Fitting a helical minibinder to a 4Fe-4S dicluster domain

A cysteine in a loop, one of several closely spaced along the chain, marks the binding site on this 4Fe-4S dicluster domain-containing protein from the Terrabacteria group. All structures here are computed, and every verdict rests on a predicted interface score, with no affinity measured.

Target sequence: MISFKPCATEENAFNYELQKPVTEELYELFRPFGYLNFDMGNARLGEVFILNRAGKILLKLQGRVGSRNLKVTILDHKIAGASDMKTAEERVKCQLTKYQMCMGCLACESVCRFNALSVKEEKDGKIDYRISDEKCMRCGECVNHFIAGCYMRKVLSIKRE

Starting binder, 72 residues: GKKFSPKNFREFMWEVKKSGEFSKEDRADFIRFAEKRAREGDTMEEIIDAVDEDDVPSNVRRFLRKMKKYFQ

Predicted starting complex, target first:
């Protein structure tokens, strides 16, 4: 279960408690938001910055590999096609939900006009979800809170909700 | 037909993709249609039943017809 708590000292920062601990795979799911930079941050905090092409910092992730806690700071709400902070946070939540519980429904793959998404079912039923850095145009279609696999699961299972 | 569930919906979507019967654009149009209806409160059953409505795009109607056969 993902637990959400706004940071008391930073209104644009959000703390998430994760069931699946942070891995490098989690960071790579943020490619639709910009260009990942692993070098400029404080490594002791597991800081990963997401930049636009001009080098403006859009988003900051703080969570060491192995941690069940991730802090996300949204420094520019115009990320992944979002137009306000609420929408930007919803798109962050979308990727965290995919990381935790992607069911492999192909909704995100279907809507990606640039064929940047690869969704494969492993032999054990696990879903291998990957985003090509080269093909991704950072348009946000795959991170719309509704199109994400977690939301399609929710939408299509109405009796449980 | 099969119960609609996350697992069975996943299986349906993979079968549709492998069959080649629907283009990527057709699948995307269905996803967007289903998203809109779900935000309005429709259940999966209600979304499938839209196959009978007058103003559904033809490619989405074709997709819904295949879903109805699979799930109902």
């Amino acid at each position: 279960m993902i637990s959400f708590k706004p940071c008391a000292t930073e209104e644009n920062a959000f703390n998430y408690e994760l069931q699946k601990p942070v891995t490098e795979e989690l960071y790579e799911l943020f490619r639709p938001f910009g260009y990942l930079n692993f070098d400029m941050g404080n490594a002791r905090l597991g800081e990963v910055f997401i930049l636009n092409r001009a080098g403006k910092i859009l988003l900051k992730l703080q969570g060491r590999v192995g941690s069940r806690n991730l802090k996300v700071t949204i420094l520019d709400h115009k990320i992944a096609g979002a137009s306000d902070m609420k929408t930007a946070e919803e798109r962050v939540k979308c990727q965290l939900t995919k990381y935790q519980m992607c069911m492999g429904c192909l909704a995100c793959e279907s809507v990606c006009r640039f064929n940047a998404l690869s969704v494969k079912e492993e032999k054990d039923g696990k879903i291998d979800y990957r985003i090509s850095d080269e093909k991704c145009m950072r348009c946000g279609e795959c991170v719309n809170h509704f199109i994400a696999g977690c939301y399609m699961r929710k939408v299509l299972s109405i009796k449980r909700e | 037909g099969k119960k609609f569930s996350p697992k069975n919906f996943r299986e349906f979507m993979w079968e549709v993709k492998k069959s080649g019967e629907f283009s990527k654009e057709d699948r995307a149009d269905f996803i967007r249609f289903a998203e809109k209806r779900a935000r309005e409160g429709d259940t999966m059953e209600e979304i499938i039943d839209a196959v009978d409505e007058d103003d559904v795009p033809s490619n989405v109607r074709r997709f819904l017809r295949k879903m109805k056969k699979y799930f109902q």

That cysteine is the target's C105. The binder's first helix lies against it and its neighbours, while the second covers the target's A107 to V111. Below, residues numbered above 100 belong to the target, and the rest to the binder unless noted. Each mutant is built on and compared with the incumbent, the best design so far.

The first mutation, I31F, replaces a second-helix isoleucine that rests on A107 and V111. It is predicted to boost binding and becomes the incumbent. The phenylalanine contacts L106, A107, S110 and M152, suggesting that a broad ring fills this largely nonpolar patch better.

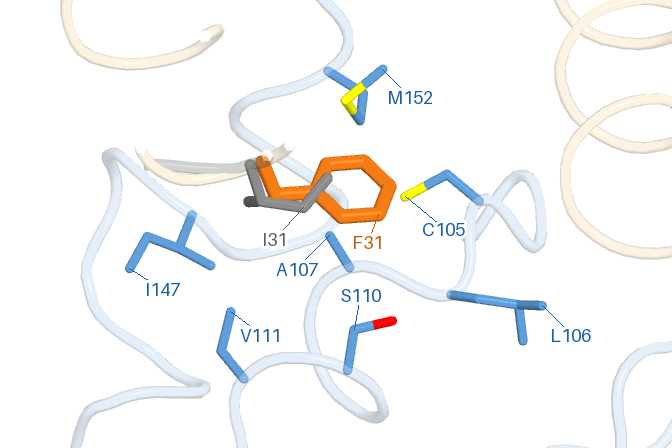
I31F beside L106, A107, S110 and M152, with the old side chain gray, the new one orange and target residues blue. In every panel, a dashed line is a polar contact in that particular model; only those that persist from model to model count as bonds in the text.

F4N+K17L alters a loop residue that grazes K159 and a first-helix lysine that lies on L106 and pairs with E109. The mutant is expected to hurt binding and is dropped. N4 meets L156, while L17 retains L106 but cannot form the salt bridge. That loss may matter, although R27 now pairs with E109 and the mutations are not separated.

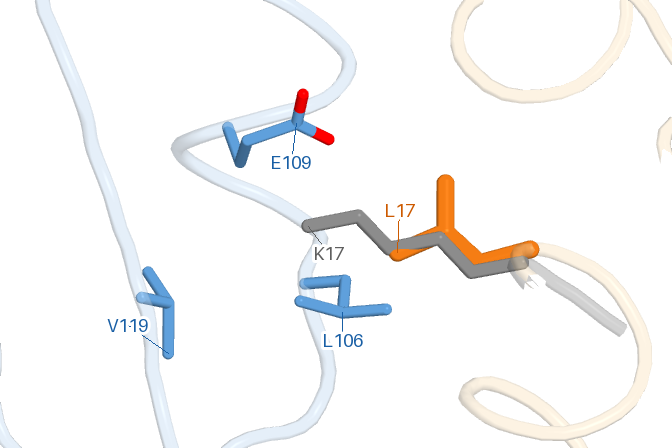
K17L with L106, E109 and V119.

F4L+F31L exchanges the same loop residue and the ring lying between L106 and M152. It is far inferior by the score. The pose shifts, L4 meets I147, and L31 holds only A107 and V111. Losing the ring is a plausible cause.

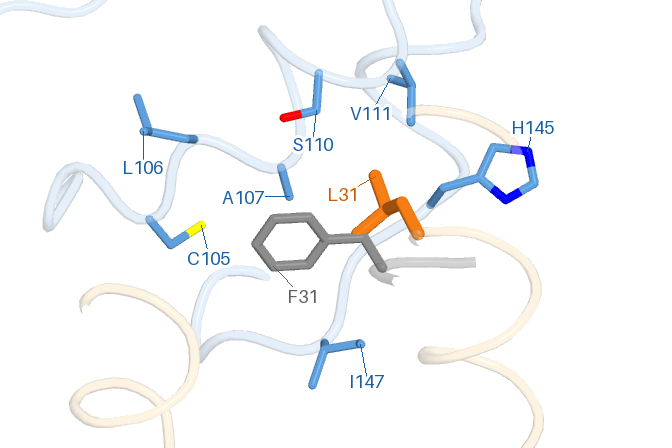
F31L with L106, A107, S110 and V111.

In W14R+R32K, the original first-helix tryptophan hydrogen-bonds to the G104 backbone and covers L106, V119 and K120. The second-helix arginine touches V111 and pairs with E141, close to the like-charged R113. The pair is predicted to diminish binding sharply. R14 only brushes L106 and E121, and K32 moves to H145. Arginine probably cannot replace the indole's broad surface, though either mutation may contribute.

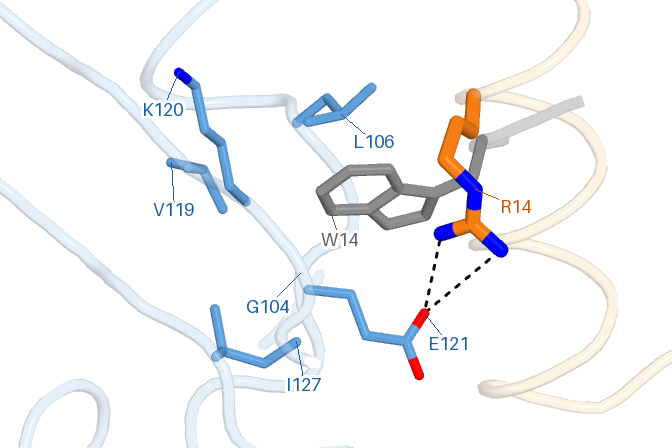
W14R with G104, L106, V119 and E121.

F31L alone removes the ring from L106, A107, S110 and M152. It is predicted to impair binding severely. Leucine keeps only A107 and M152, and R10 loses its hold on G125 and I127. Hydrophobicity alone seems insufficient here without the ring's size and shape.

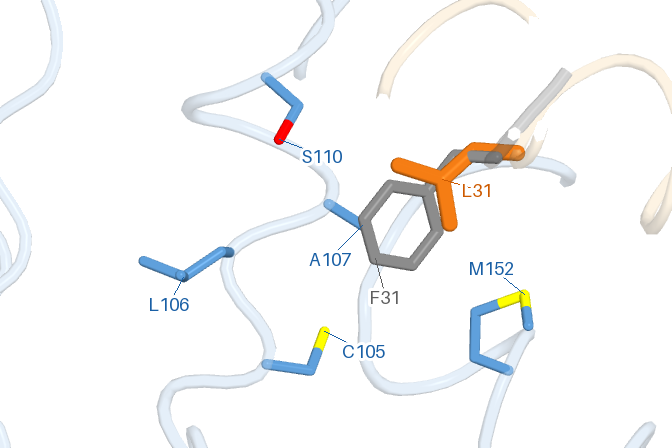
F31L with L106, A107, S110 and M152.

K24R+E35N+R39K changes the second helix. K24 touches S110 and hydrogen-bonds to N115 and the C112 backbone, E35 rests on F146, and R39 skims N144 and F146. The mutant is superior by the score, and all three mutations carry forward. R24 bonds to the S110 backbone and lies along C112 and R113, N35 bonds to the F146 backbone, and K39 meets F146 and Y151. Closer fit at any of these could explain the gain.

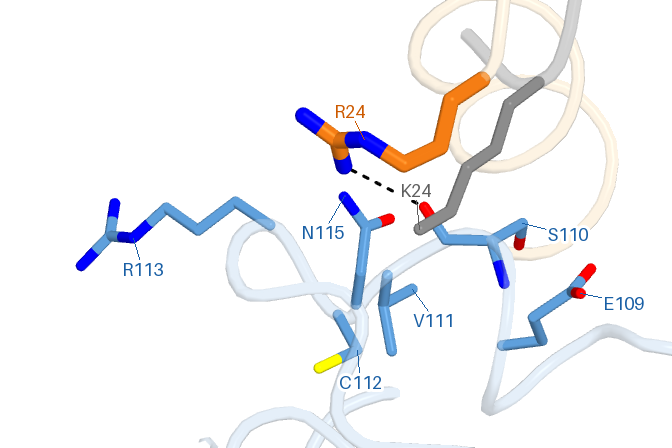
K24R with S110, C112, R113 and N115.

F4L+N35S replaces a phenylalanine now resting on L156 and the asparagine bonded to F146. It is expected to help binding and becomes the incumbent. Both new side chains make only glancing contact with those partners, while R10 adds packing against E121. The contacts offer no clear explanation.

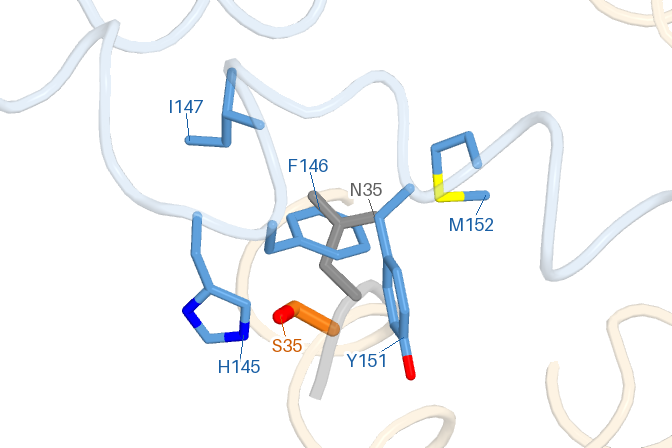
N35S with H145, F146 and Y151.

F31K+E46D changes the ring, which now also reaches C105 and F146, and a third-helix glutamate paired with R160. Predicted binding falls steeply, and no reliable pose emerges. Burying a charge in the ring's nonpolar site is probably costly, although the shorter acid may also miss R160.

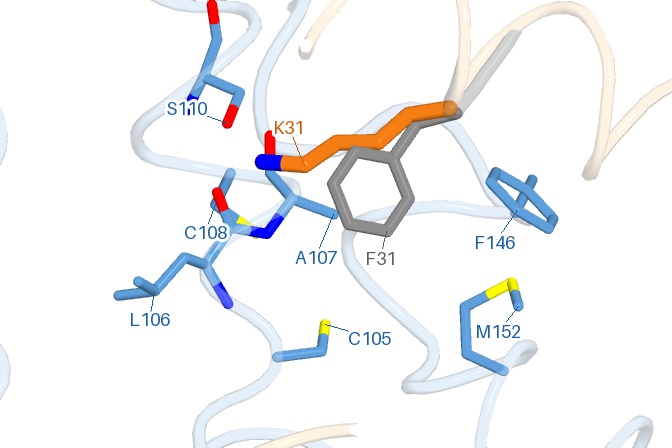
F31K laid onto the earlier design's pose, with L106, A107, F146 and M152.

L4Y+F31V+R32E replaces the ring together with two light contacts, L4 on L156 and R32 on V111 and E141. This mutant is far inferior by the score. In a shifted pose, Y4 has no stable partner, V31 touches only A107 and V111, and E32 meets H145. An underfilled site at 31 would fit the leucine result, but valine is not isolated.

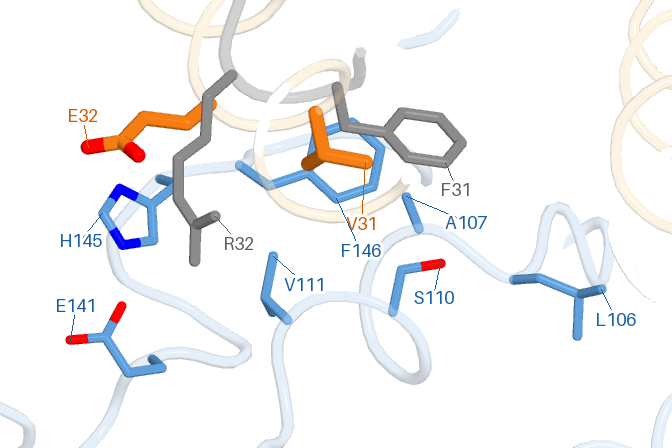
F31V+R32E with A107, V111, E141 and H145.

R10K+R24A+A28R involves both main helices. R10 lies on G104 and I127, pairs with E121 and hydrogen-bonds to the G125 backbone; R24 holds S110, C112 and R113; A28 sits on S110 and V111. The combination is expected to hurt binding greatly. K10 keeps only the salt bridge, and A24 scarcely reaches S110. R28 bonds to the S110 and C112 backbones, apparently without making up for the losses.

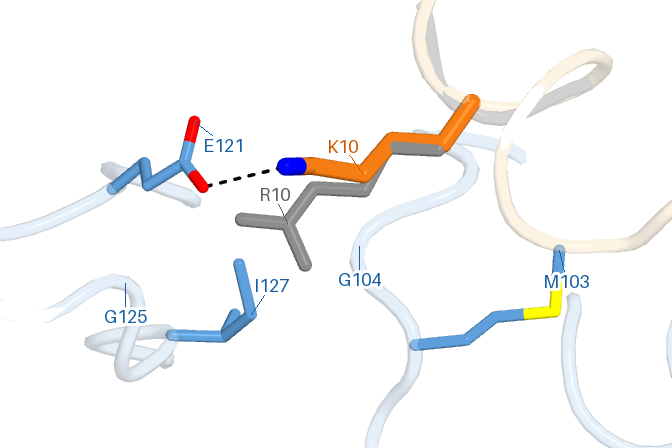
R10K with G104, E121, G125 and I127.

K3P changes a loop residue with no lasting target contact. Predicted binding is essentially unchanged, and the incumbent stays. Proline makes no stable contact either, which likely explains the tolerance.

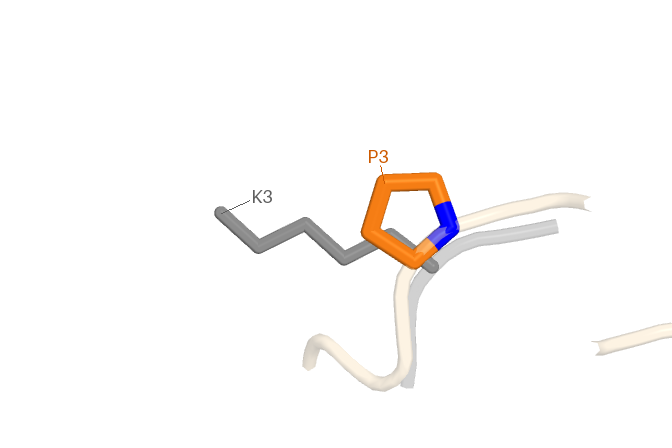
K3P, with no target residue near enough to draw.

R10Y+F31I replaces the arginine spanning G104, E121, G125 and I127 and returns the ring on L106 and M152 to isoleucine. It is predicted to diminish binding greatly. The binder shifts, Y10 rests on M103, I31 just grazes M152, and F9 and M13 leave C105. Both helices seem to lose their footing.

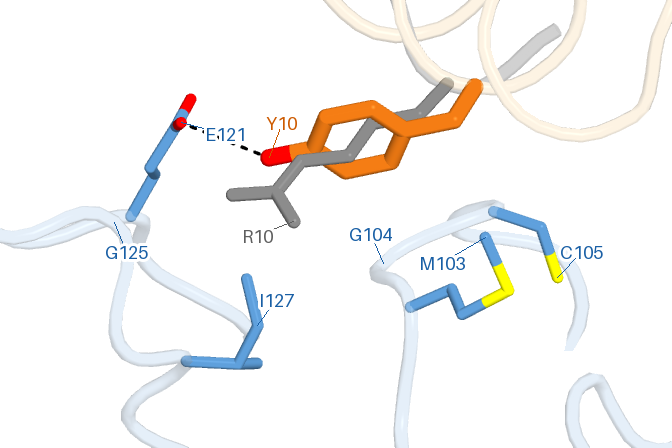
R10Y with M103, G104, E121 and G125.

R10Y alone changes that same arginine, with its links to E121 and G125. The mutant is far inferior by the score and has no dependable pose. Even with F31 present, tyrosine seems unable to replace a guanidinium group that supplies both charge and hydrogen-bond donors.

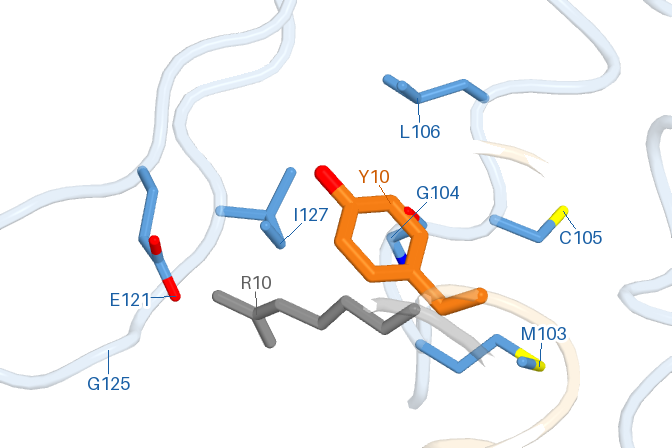
R10Y laid onto the earlier design's pose, with E121, G125 and I127.

R24V shortens the side chain that bonds to the S110 backbone and lies along C112 and R113. It is predicted to impair binding. Valine touches only S110, presumably lacking the reach and the donor group for the other contacts.

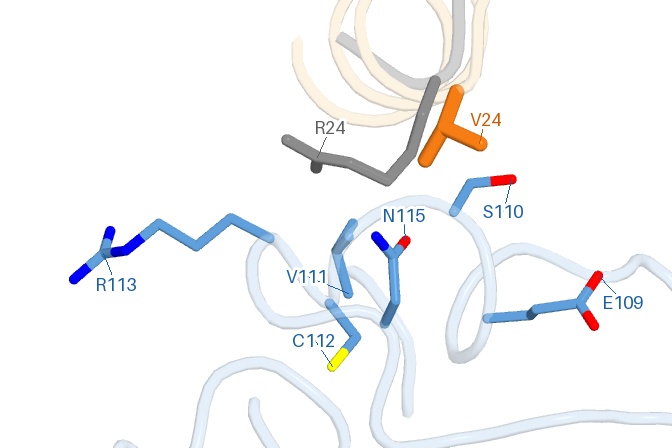
R24V with S110, C112 and R113.

S58D changes a fourth-helix serine that has no steady partner on the target. The score stays about level, and the mutation is not kept. Aspartate also stays off the interface, so its charge probably matters little.

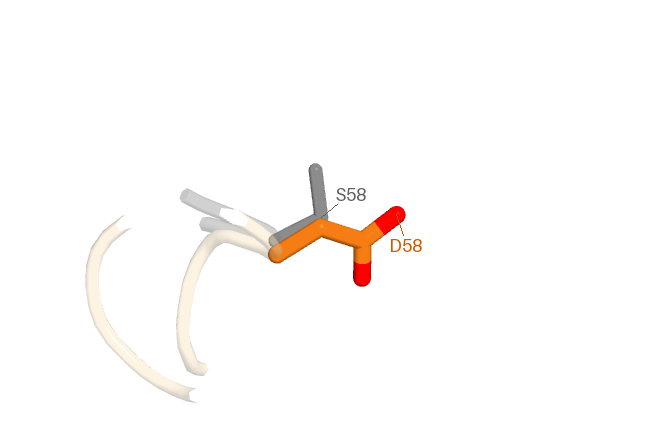
S58D, with no target residue near enough to draw.

R10I+M44L replaces the arginine held by E121 and G125 and a third-helix methionine on V155 and L156. It is expected to hurt binding badly. The pose moves, I10 lands on L156, L44 only skims V155, and F9 and M13 lose C105. Removing the arginine's polar contacts may suffice, though M44L could contribute.

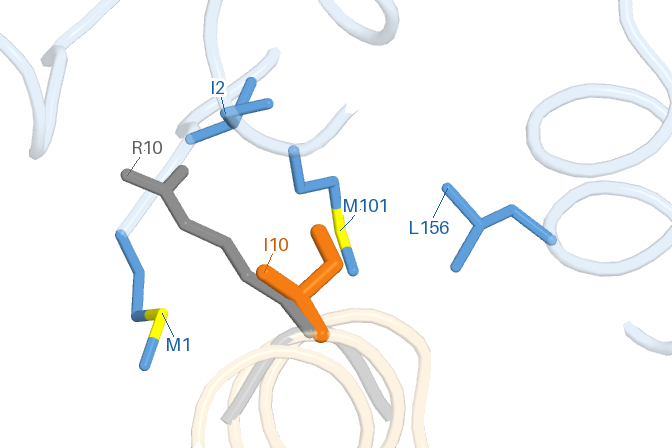
R10I, with the old binder laid onto the new pose, near the target's M1, I2, M101 and L156.

P6V+R24P+E46S changes a first-helix proline on M103, the arginine on S110, C112 and R113, and the glutamate paired with R160. It is predicted to impair binding severely. V6 keeps M103, but P24 hardly reaches S110, S46 has no stable partner, and F31 loses L106 and S110. Lost polar contacts, and perhaps proline's effect on the second helix, are likely causes.

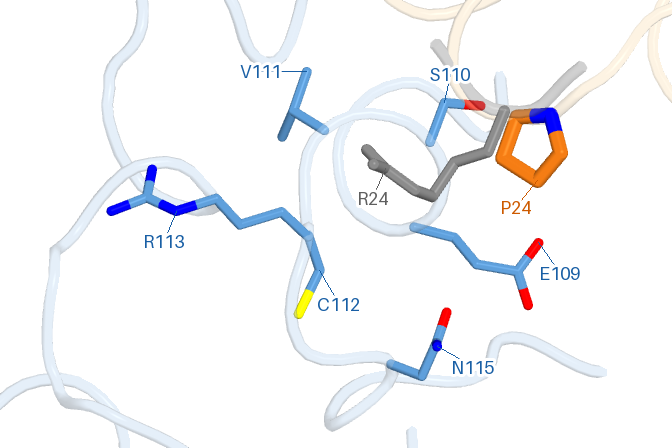
R24P with S110, C112 and R113.

The best design overall is therefore the incumbent established by F4L+N35S. It carries F4L+K24R+I31F+E35S+R39K relative to the start, is far superior to it by the score, and has a confidently predicted interface.

Final binder: GKKLSPKNFREFMWEVKKSGEFSREDRADFFRFASKRAKEGDTMEEIIDAVDEDDVPSNVRRFLRKMKKYFQ

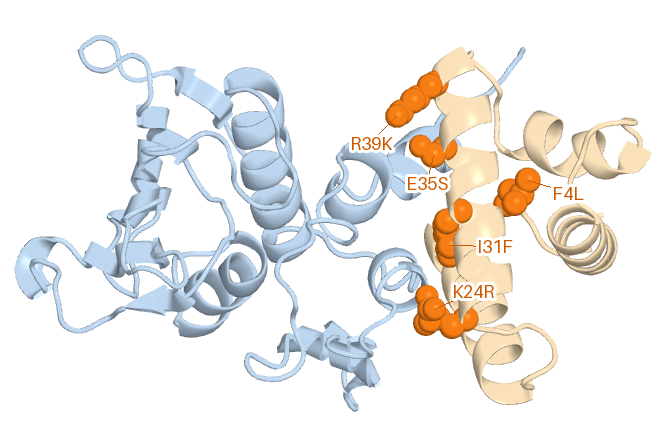
The final complex, with the target pale blue, the binder pale orange and side chains that differ from the start as orange spheres.

On this target, the predictions most clearly favor phenylalanine at binder position 31, spread across C105, L106, A107, S110, F146 and M152, and arginine at 10, joining E121 to the G125 backbone. They also favor a long hydrogen-bond donor at 24, with arginine reaching the S110 backbone.

Evidence from combined mutations, which is less certain, supports keeping W14 over L106 and V119, K17 beside E109, M44 on V155 and L156, and E46 opposite R160. F9 and M13 pack against C105 but are never varied. Positions 3 and 58 tolerate the changes tried. The predictions argue against aliphatic or charged replacements at 31, uncharged residues at 10, and short side chains at 24; even lysine at 10 keeps only part of the arginine's modelled contacts.